User: Which surface of the DNA sulfur modification protein DndE, from Campylobacterota, does this nanobody cover?

Target: MIRTTQDIENYIYPLSKMLNLENEPKWVILRFMINISLSLEQPYEEEKIESFDGKEYRLEQITGEGKGSEDFTKLFWDMIEVFDDKTITSKRQLEENLQKHIIRGYLILKTSLKHDSNIFEFLGQDF

Starting binder: EVQLLESGGGEVQPGGSLRLSCAASGFTFSSYYMHWYRQAPGKQREWVSTITTLGSTFYAESVKGRFTISRDNAKNTLYLQMSSLRAEDTAVYYCARSDPILFMPSVWGQGTLVTVKP

Predicted structure:
Amino acid sequence: MIRTTQDIENYIYPLSKMLNLENEPKWVILRFMINISLSLEQPYEEEKIESFDGKEYRLEQITGEGKGSEDFTKLFWDMIEVFDDKTITSKRQLEENLQKHIIRGYLILKTSLKHDSNIFEFLGQDF
Amino acid sequence: EVQLLESGGGEVQPGGSLRLSCAASGFTFSSYYMHWYRQAPGKQREWVSTITTLGSTFYAESVKGRFTISRDNAKNTLYLQMSSLRAEDTAVYYCARSDPILFMPSVWGQGTLVTVKP
Repeated sequence: MIRTTQDIENYIYPLSKMLNLENEPKWVILRFMINISLSLEQPYEEEKIESFDGKEYRLEQITGEGKGSEDFTKLFWDMIEVFDDKTITSKRQLEENLQKHIIRGYLILKTSLKHDSNIFEFLGQDF
Repeated sequence: EVQLLESGGGEVQPGGSLRLSCAASGFTFSSYYMHWYRQAPGKQREWVSTITTLGSTFYAESVKGRFTISRDNAKNTLYLQMSSLRAEDTAVYYCARSDPILFMPSVWGQGTLVTVKP
């Protein structure tokens, strides 16, 4: 139950092509957006979003819950609490905060990632 | 070629301390999140600790307060200072680098054995 906006949904495929990930599930691209946002290590300060008019995704797909060494649920939880200076007490709160990080990650990528960017060069940039 | 080489494992008494090192080469070390994982016999590999590119640190609940992750970007080296060791800390410890896109470990070291014996 992680929800997106239509603008984010429209960006997933173009972004996947830029990253050579067009054969990957859409939730892989959403996880990348979260990672970009969390890499700032700065509090999320968002504009209010009036509508989540995109799609819904299961939390477990995005966090990898139950997938052993690919399970980032606790790490995402702890990073959000530290960077956003919040206490998260439920999966619903985790979902709500991940949605915010998807939005911020999308905005960073939309404004910063060039069509022919090398991914390692992009990741080395200041945002 | 990308390489991670762990060292510093060994036998130690309960309550003892060890410092693990991971020497990295073949990539821009400072641009990556780095992790420690461990695997006890018969168990799944489990996350132990993470350090970010800006130096923020995170720990599994089972090691919080006893283990300290650190990095020296000038030496391309990751560290794990372990103290107050317990029998349940016995495992092979792995250094790992995240894939920056998929946010999952994509490069692993061969591991170093830590044995806590009475």

Expert: It covers a largely helical face, where the target's hydrophobic Phe72, Leu75, Met79 and Phe83 lie alongside polar residues such as Asn35 and the loop residue Glu41. Every structure and binding effect described here is computed rather than measured. Numbering is sequential along each chain.

User: Relative to the start, is the F58L design a tighter or a looser binder?

Expert: Looser, by prediction. The binder's Phe58, in CDR2, rests against target Leu75, Asp78, Met79, Val82 and Phe83. The mutant has no reliable pose, but leucine is probably too small to cover that patch.

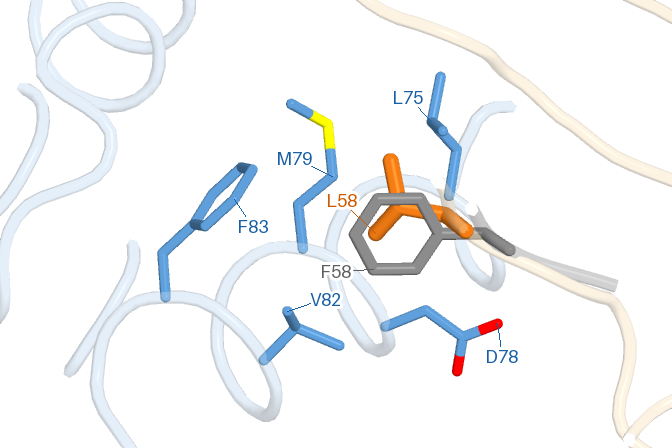
F58L, with the old side chain in gray, the new in orange, and target Leu75, Met79 and Phe83 among the residues in blue. In every panel, a dashed line is a polar contact in that particular model; the description keeps to bonds found in a majority of the models.

User: What affinity change is expected for Y33L with I101T?

Expert: A decrease. Tyr33 in CDR1 touches target Met79, while Ile101 in CDR3 meets target Phe32 and Ile119. The new contacts are uncertain, and either mutation could cost hydrophobic packing.

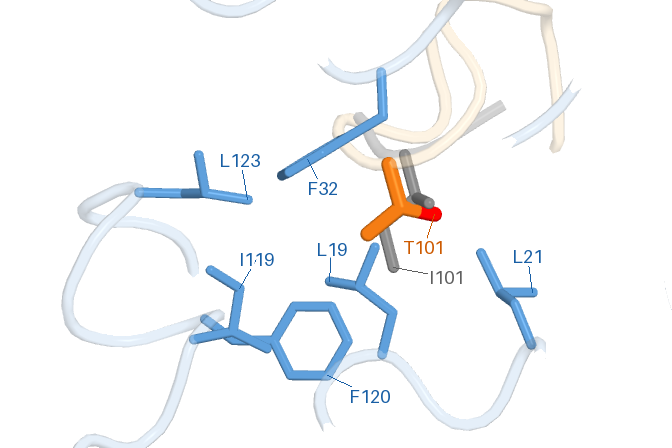
I101T beside target Leu21, Phe32 and Ile119.

User: Does P100E make the association less stable?

Expert: Yes, it is predicted to be less stable, so the start remains the running best. Pro100 in CDR3 lies against target Leu123. Glutamate cannot be placed confidently, and its charge may suit that nonpolar neighbour poorly.

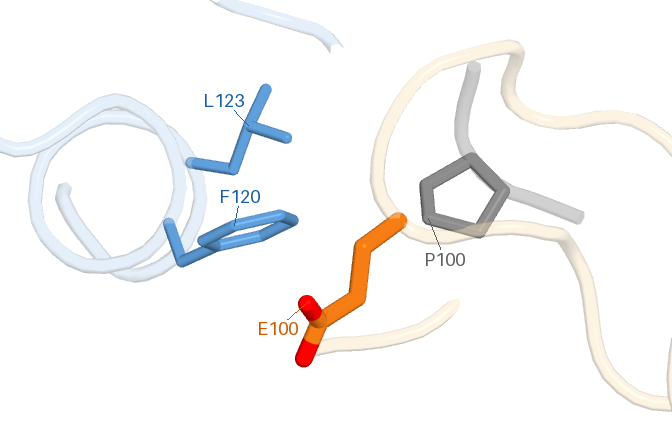
P100E near target Phe120 and Leu123.

User: Were the binder to carry T53K and P100L, how would it fare?

Expert: Far better in the predictions, and this becomes the running best. Binder residue 100 trades its contact with target Leu123 for packing against Ser39 and backbone hydrogen bonds to Asn35 and Gln125. In CDR2, Thr53 only grazes target Glu41, and Lys53 only grazes Glu41, Leu123 and Gln125. Replacing proline frees a backbone NH and may let CDR3 settle, though neither mutation is tested alone.

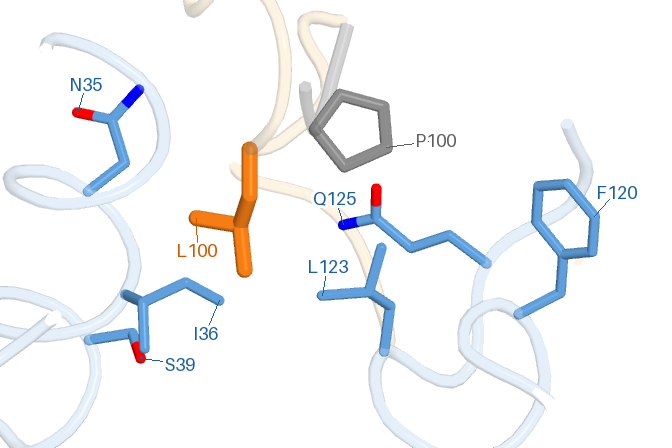
P100L among target Asn35, Ser39, Leu123 and Gln125.

User: On that background, would F58I be a gain or a loss for binding?

Expert: A large predicted loss, with no dependable pose. Branched isoleucine probably cannot reproduce the binder's flat ring contact with the target helix around Met79.

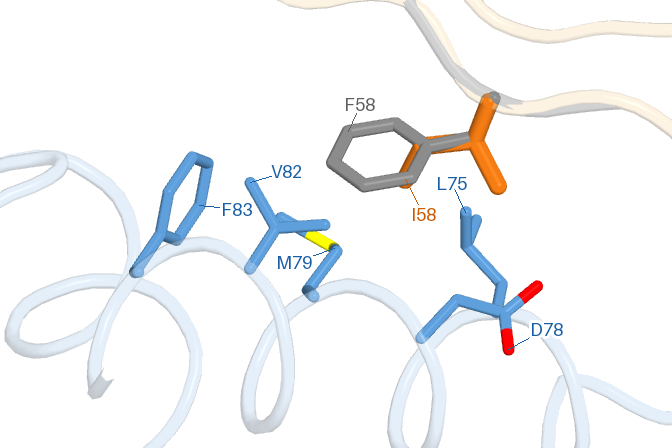
F58I, overlaid on the earlier pose, with target Leu75, Met79 and Phe83.

User: Is the design with S56N and F58E worse at binding than the running best?

Expert: Yes, far worse as modelled. The binder's Ser56 hydrogen-bonds to target Glu41 and touches Phe83, at the edge of the patch under binder Phe58. The new arrangement is unresolved, but glutamate would plausibly bring charge onto hydrophobic surface near the target's like-charged Asp78. Asparagine may contribute too.

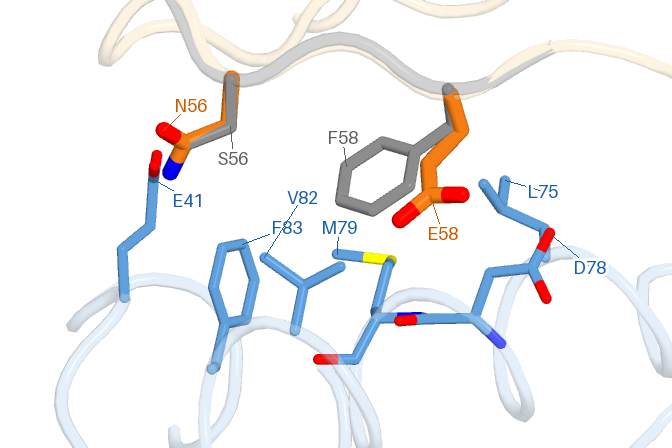
S56N and F58E, overlaid on the earlier pose, with target Glu41, Asp78 and Phe83.

User: Do Y33N and H35I together give a tighter or a looser binder?

Expert: A much looser one is predicted. In CDR1, Tyr33 leans on target Met79, whereas His35 has no steady target contact. Neither replacement is reliably placed. Losing the tyrosine ring may matter, as may disturbing the nanobody's own packing.

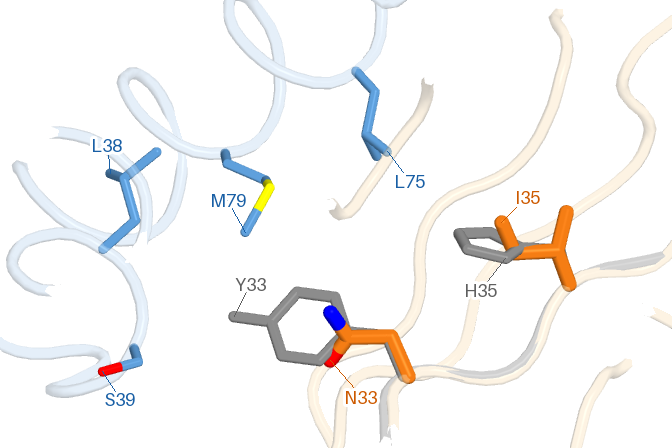
Y33N and H35I, overlaid on the earlier pose, with target Leu38, Leu75 and Met79.

User: What is the expected affinity change for Y32Q with L100F?

Expert: A large decrease, with no trustworthy pose. Tyr32 in CDR1 lies against target Gln125 and hydrogen-bonds to the Asp126 backbone, while binder Leu100 engages target Asn35, Ser39 and Gln125. Glutamine may lose the tyrosine's contacts, or phenylalanine may crowd the leucine's site.

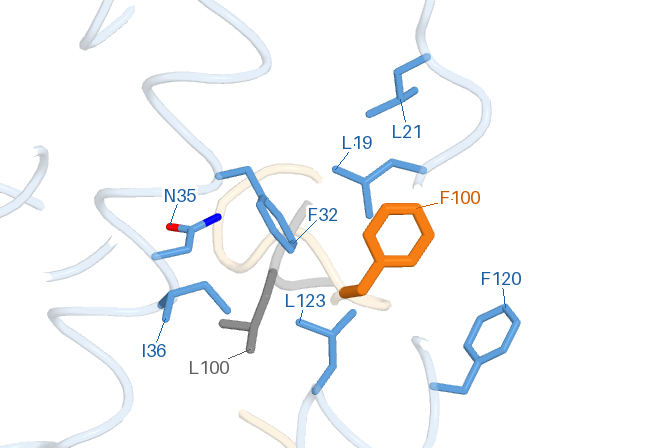
L100F among target Phe32, Asn35, Ile36 and Leu123.

User: Does L102V destabilize the association?

Expert: Yes, computed stability falls. Leu102 in CDR3 touches target Val28 and makes a backbone hydrogen bond to Arg31, whereas the shorter valine merely brushes Asn35. Elsewhere, binder Tyr37 loses its packing against target Ser69. Binder Thr28 gains hydrogen bonds to target Asp126, apparently without making up the difference.

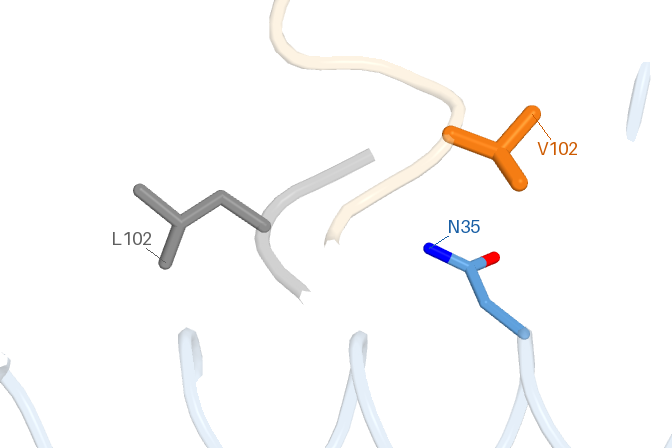
L102V near target Asn35, with the old binder overlaid on the new pose.

User: How would a binder carrying L100K and M104F fare?

Expert: Far worse than the running best, by prediction. Binder Lys100 hydrogen-bonds to the target's Leu123 backbone and touches Gln125, but lacks leucine's backbone bonds to Asn35 and Gln125 and its Ser39 contact. Binder residue 104 keeps target Phe72 and exchanges Glu70 for Arg31. The lost backbone bonds are a plausible cause, though the two mutations cannot be separated.

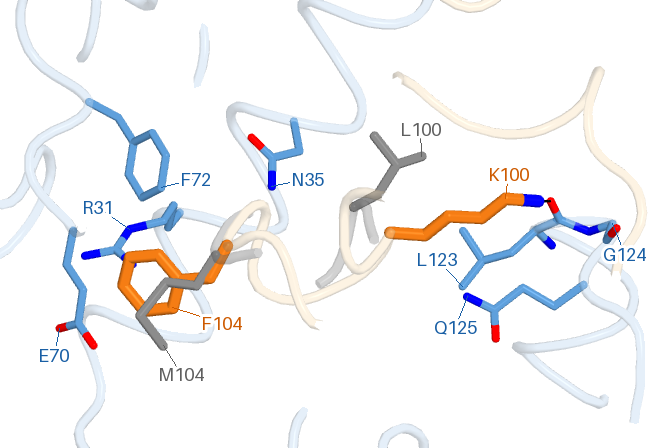
L100K and M104F with target Arg31, Asn35, Phe72, Leu123 and Gln125.

User: Would F103M be a gain or a loss?

Expert: A predicted gain, and it joins T53K and P100L in the running best. Phe103 in CDR3 contacts target Asn35, Phe72, Leu75 and Phe76. Methionine keeps Phe72 and Leu75, drops the others and reaches Met79. Its flexible chain may fit this hydrophobic surface more comfortably, although the contacts alone do not explain the gain.

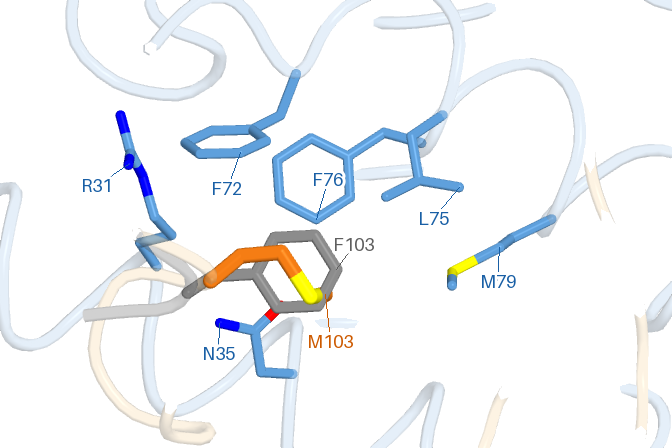
F103M among target Asn35, Phe72, Leu75, Phe76 and Met79.

User: Is the design with T50Q and P105W worse at binding than this running best?

Expert: Yes, it is computed to be far worse. Thr50 in CDR2 sits against target Leu75, and Pro105 in CDR3 against target Phe72. No clear pose emerges, but both replacements are larger and may not fit.

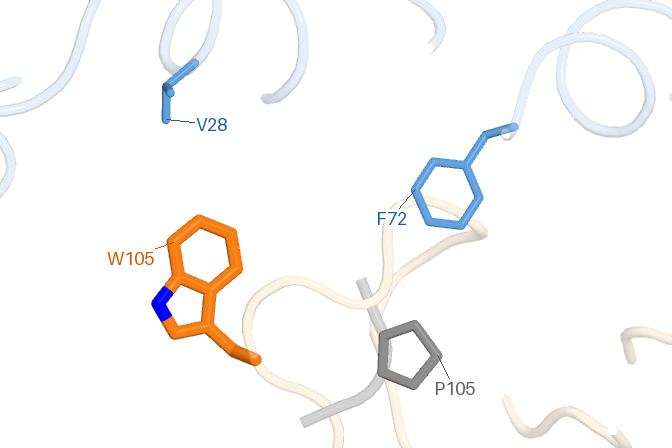
P105W, overlaid on the earlier pose, with target Val28 and Phe72.

User: Does F58Y make the binder tighter or looser?

Expert: Much looser, as modelled. Tyrosine adds only a hydroxyl to the ring that meets target Leu75, Asp78, Met79, Val82 and Phe83. Without a reliable pose the cause is uncertain, but that hydroxyl may lack room or a hydrogen-bond partner.

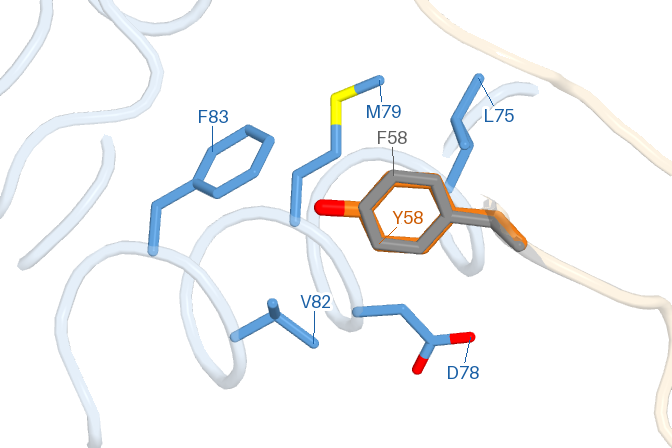
F58Y, overlaid on the earlier pose, with target Asp78, Val82 and Phe83.

User: What affinity change is expected from T52H?

Expert: A large decrease. Thr52 in CDR2 both touches and hydrogen-bonds to target Glu41. Histidine's placement is unresolved, and its bulkier ring probably cannot keep that close geometry.

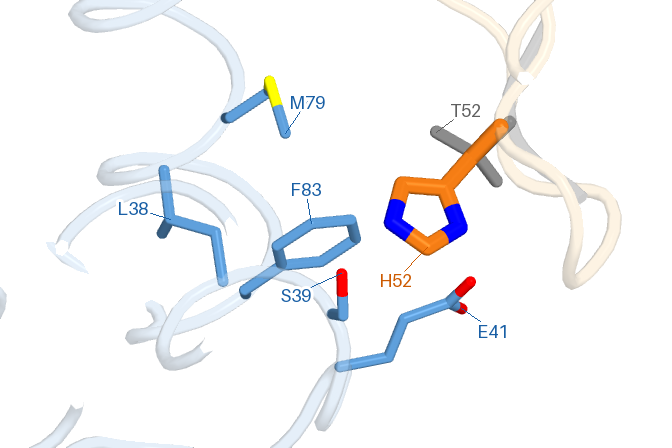
T52H near target Ser39, Glu41 and Phe83.

User: Do F58I and L100F together make the association less stable?

Expert: Yes, far less stable in the prediction, with no convincing pose. They alter both the binder's ring over target Met79 and its leucine beside target Ser39. F58I is already damaging alone, so the share due to L100F is unknown.

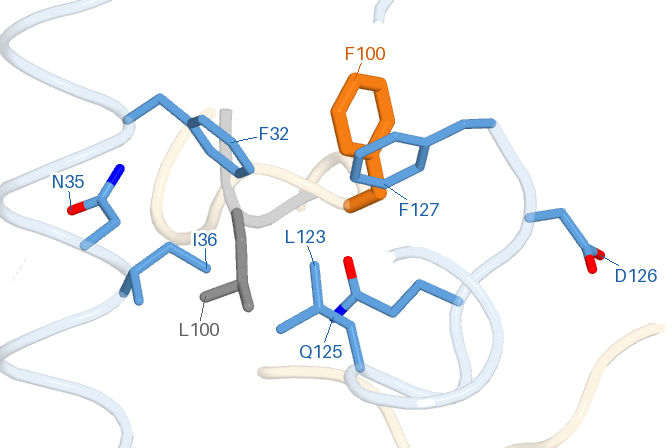
L100F, overlaid on the earlier pose, with target Phe32, Asn35 and Gln125.

User: Were the binder to carry T50W, how would it fare?

Expert: It is expected to fare far worse. The binder's small Thr50 already reaches target Leu75, so tryptophan, which finds no dependable placement, probably overfills the space.

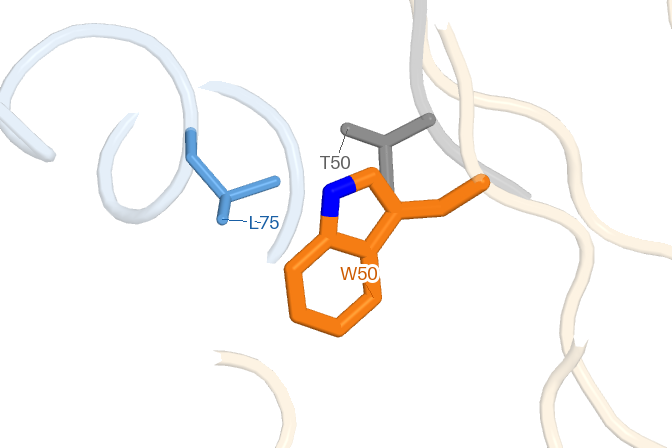
T50W, overlaid on the earlier pose, beside target Leu75.

User: Which design ranks highest overall?

Expert: The one carrying T53K, P100L and F103M. It is predicted to bind far better than the start, and its interface is modelled with confidence.

Final binder: EVQLLESGGGEVQPGGSLRLSCAASGFTFSSYYMHWYRQAPGKQREWVSTITKLGSTFYAESVKGRFTISRDNAKNTLYLQMSSLRAEDTAVYYCARSDLILMMPSVWGQGTLVTVKP

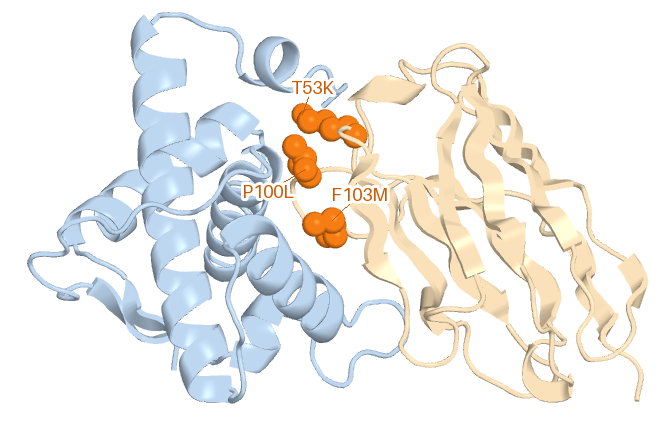
The whole final complex, with the target pale blue, the binder pale orange, and the T53K, P100L and F103M side chains as orange spheres.

User: What does this target want from a binder?

Expert: The predictions favor hydrophobic cover for its helices, bordered by hydrogen bonds. In CDR2, that means phenylalanine at 58, a small residue such as threonine at 50, and the short hydroxyl side chains of Thr52 and Ser56 facing target Glu41.

In CDR3, they favor flexible methionine at 103, leucine's reach at 102, and a backbone that can hydrogen-bond to target Arg31, Asn35 and Gln125. Binder Leu100 supplies the Gln125 bond and one to Asn35, though its benefit is seen only together with Lys53. The binder's Tyr32, Tyr33 and Ile101 also look worth keeping, on the weaker evidence of paired mutations.

The predictions disfavor leucine, isoleucine and even tyrosine at binder position 58, bulk at 50 or 52, shortening at 102, and probably charge at 100.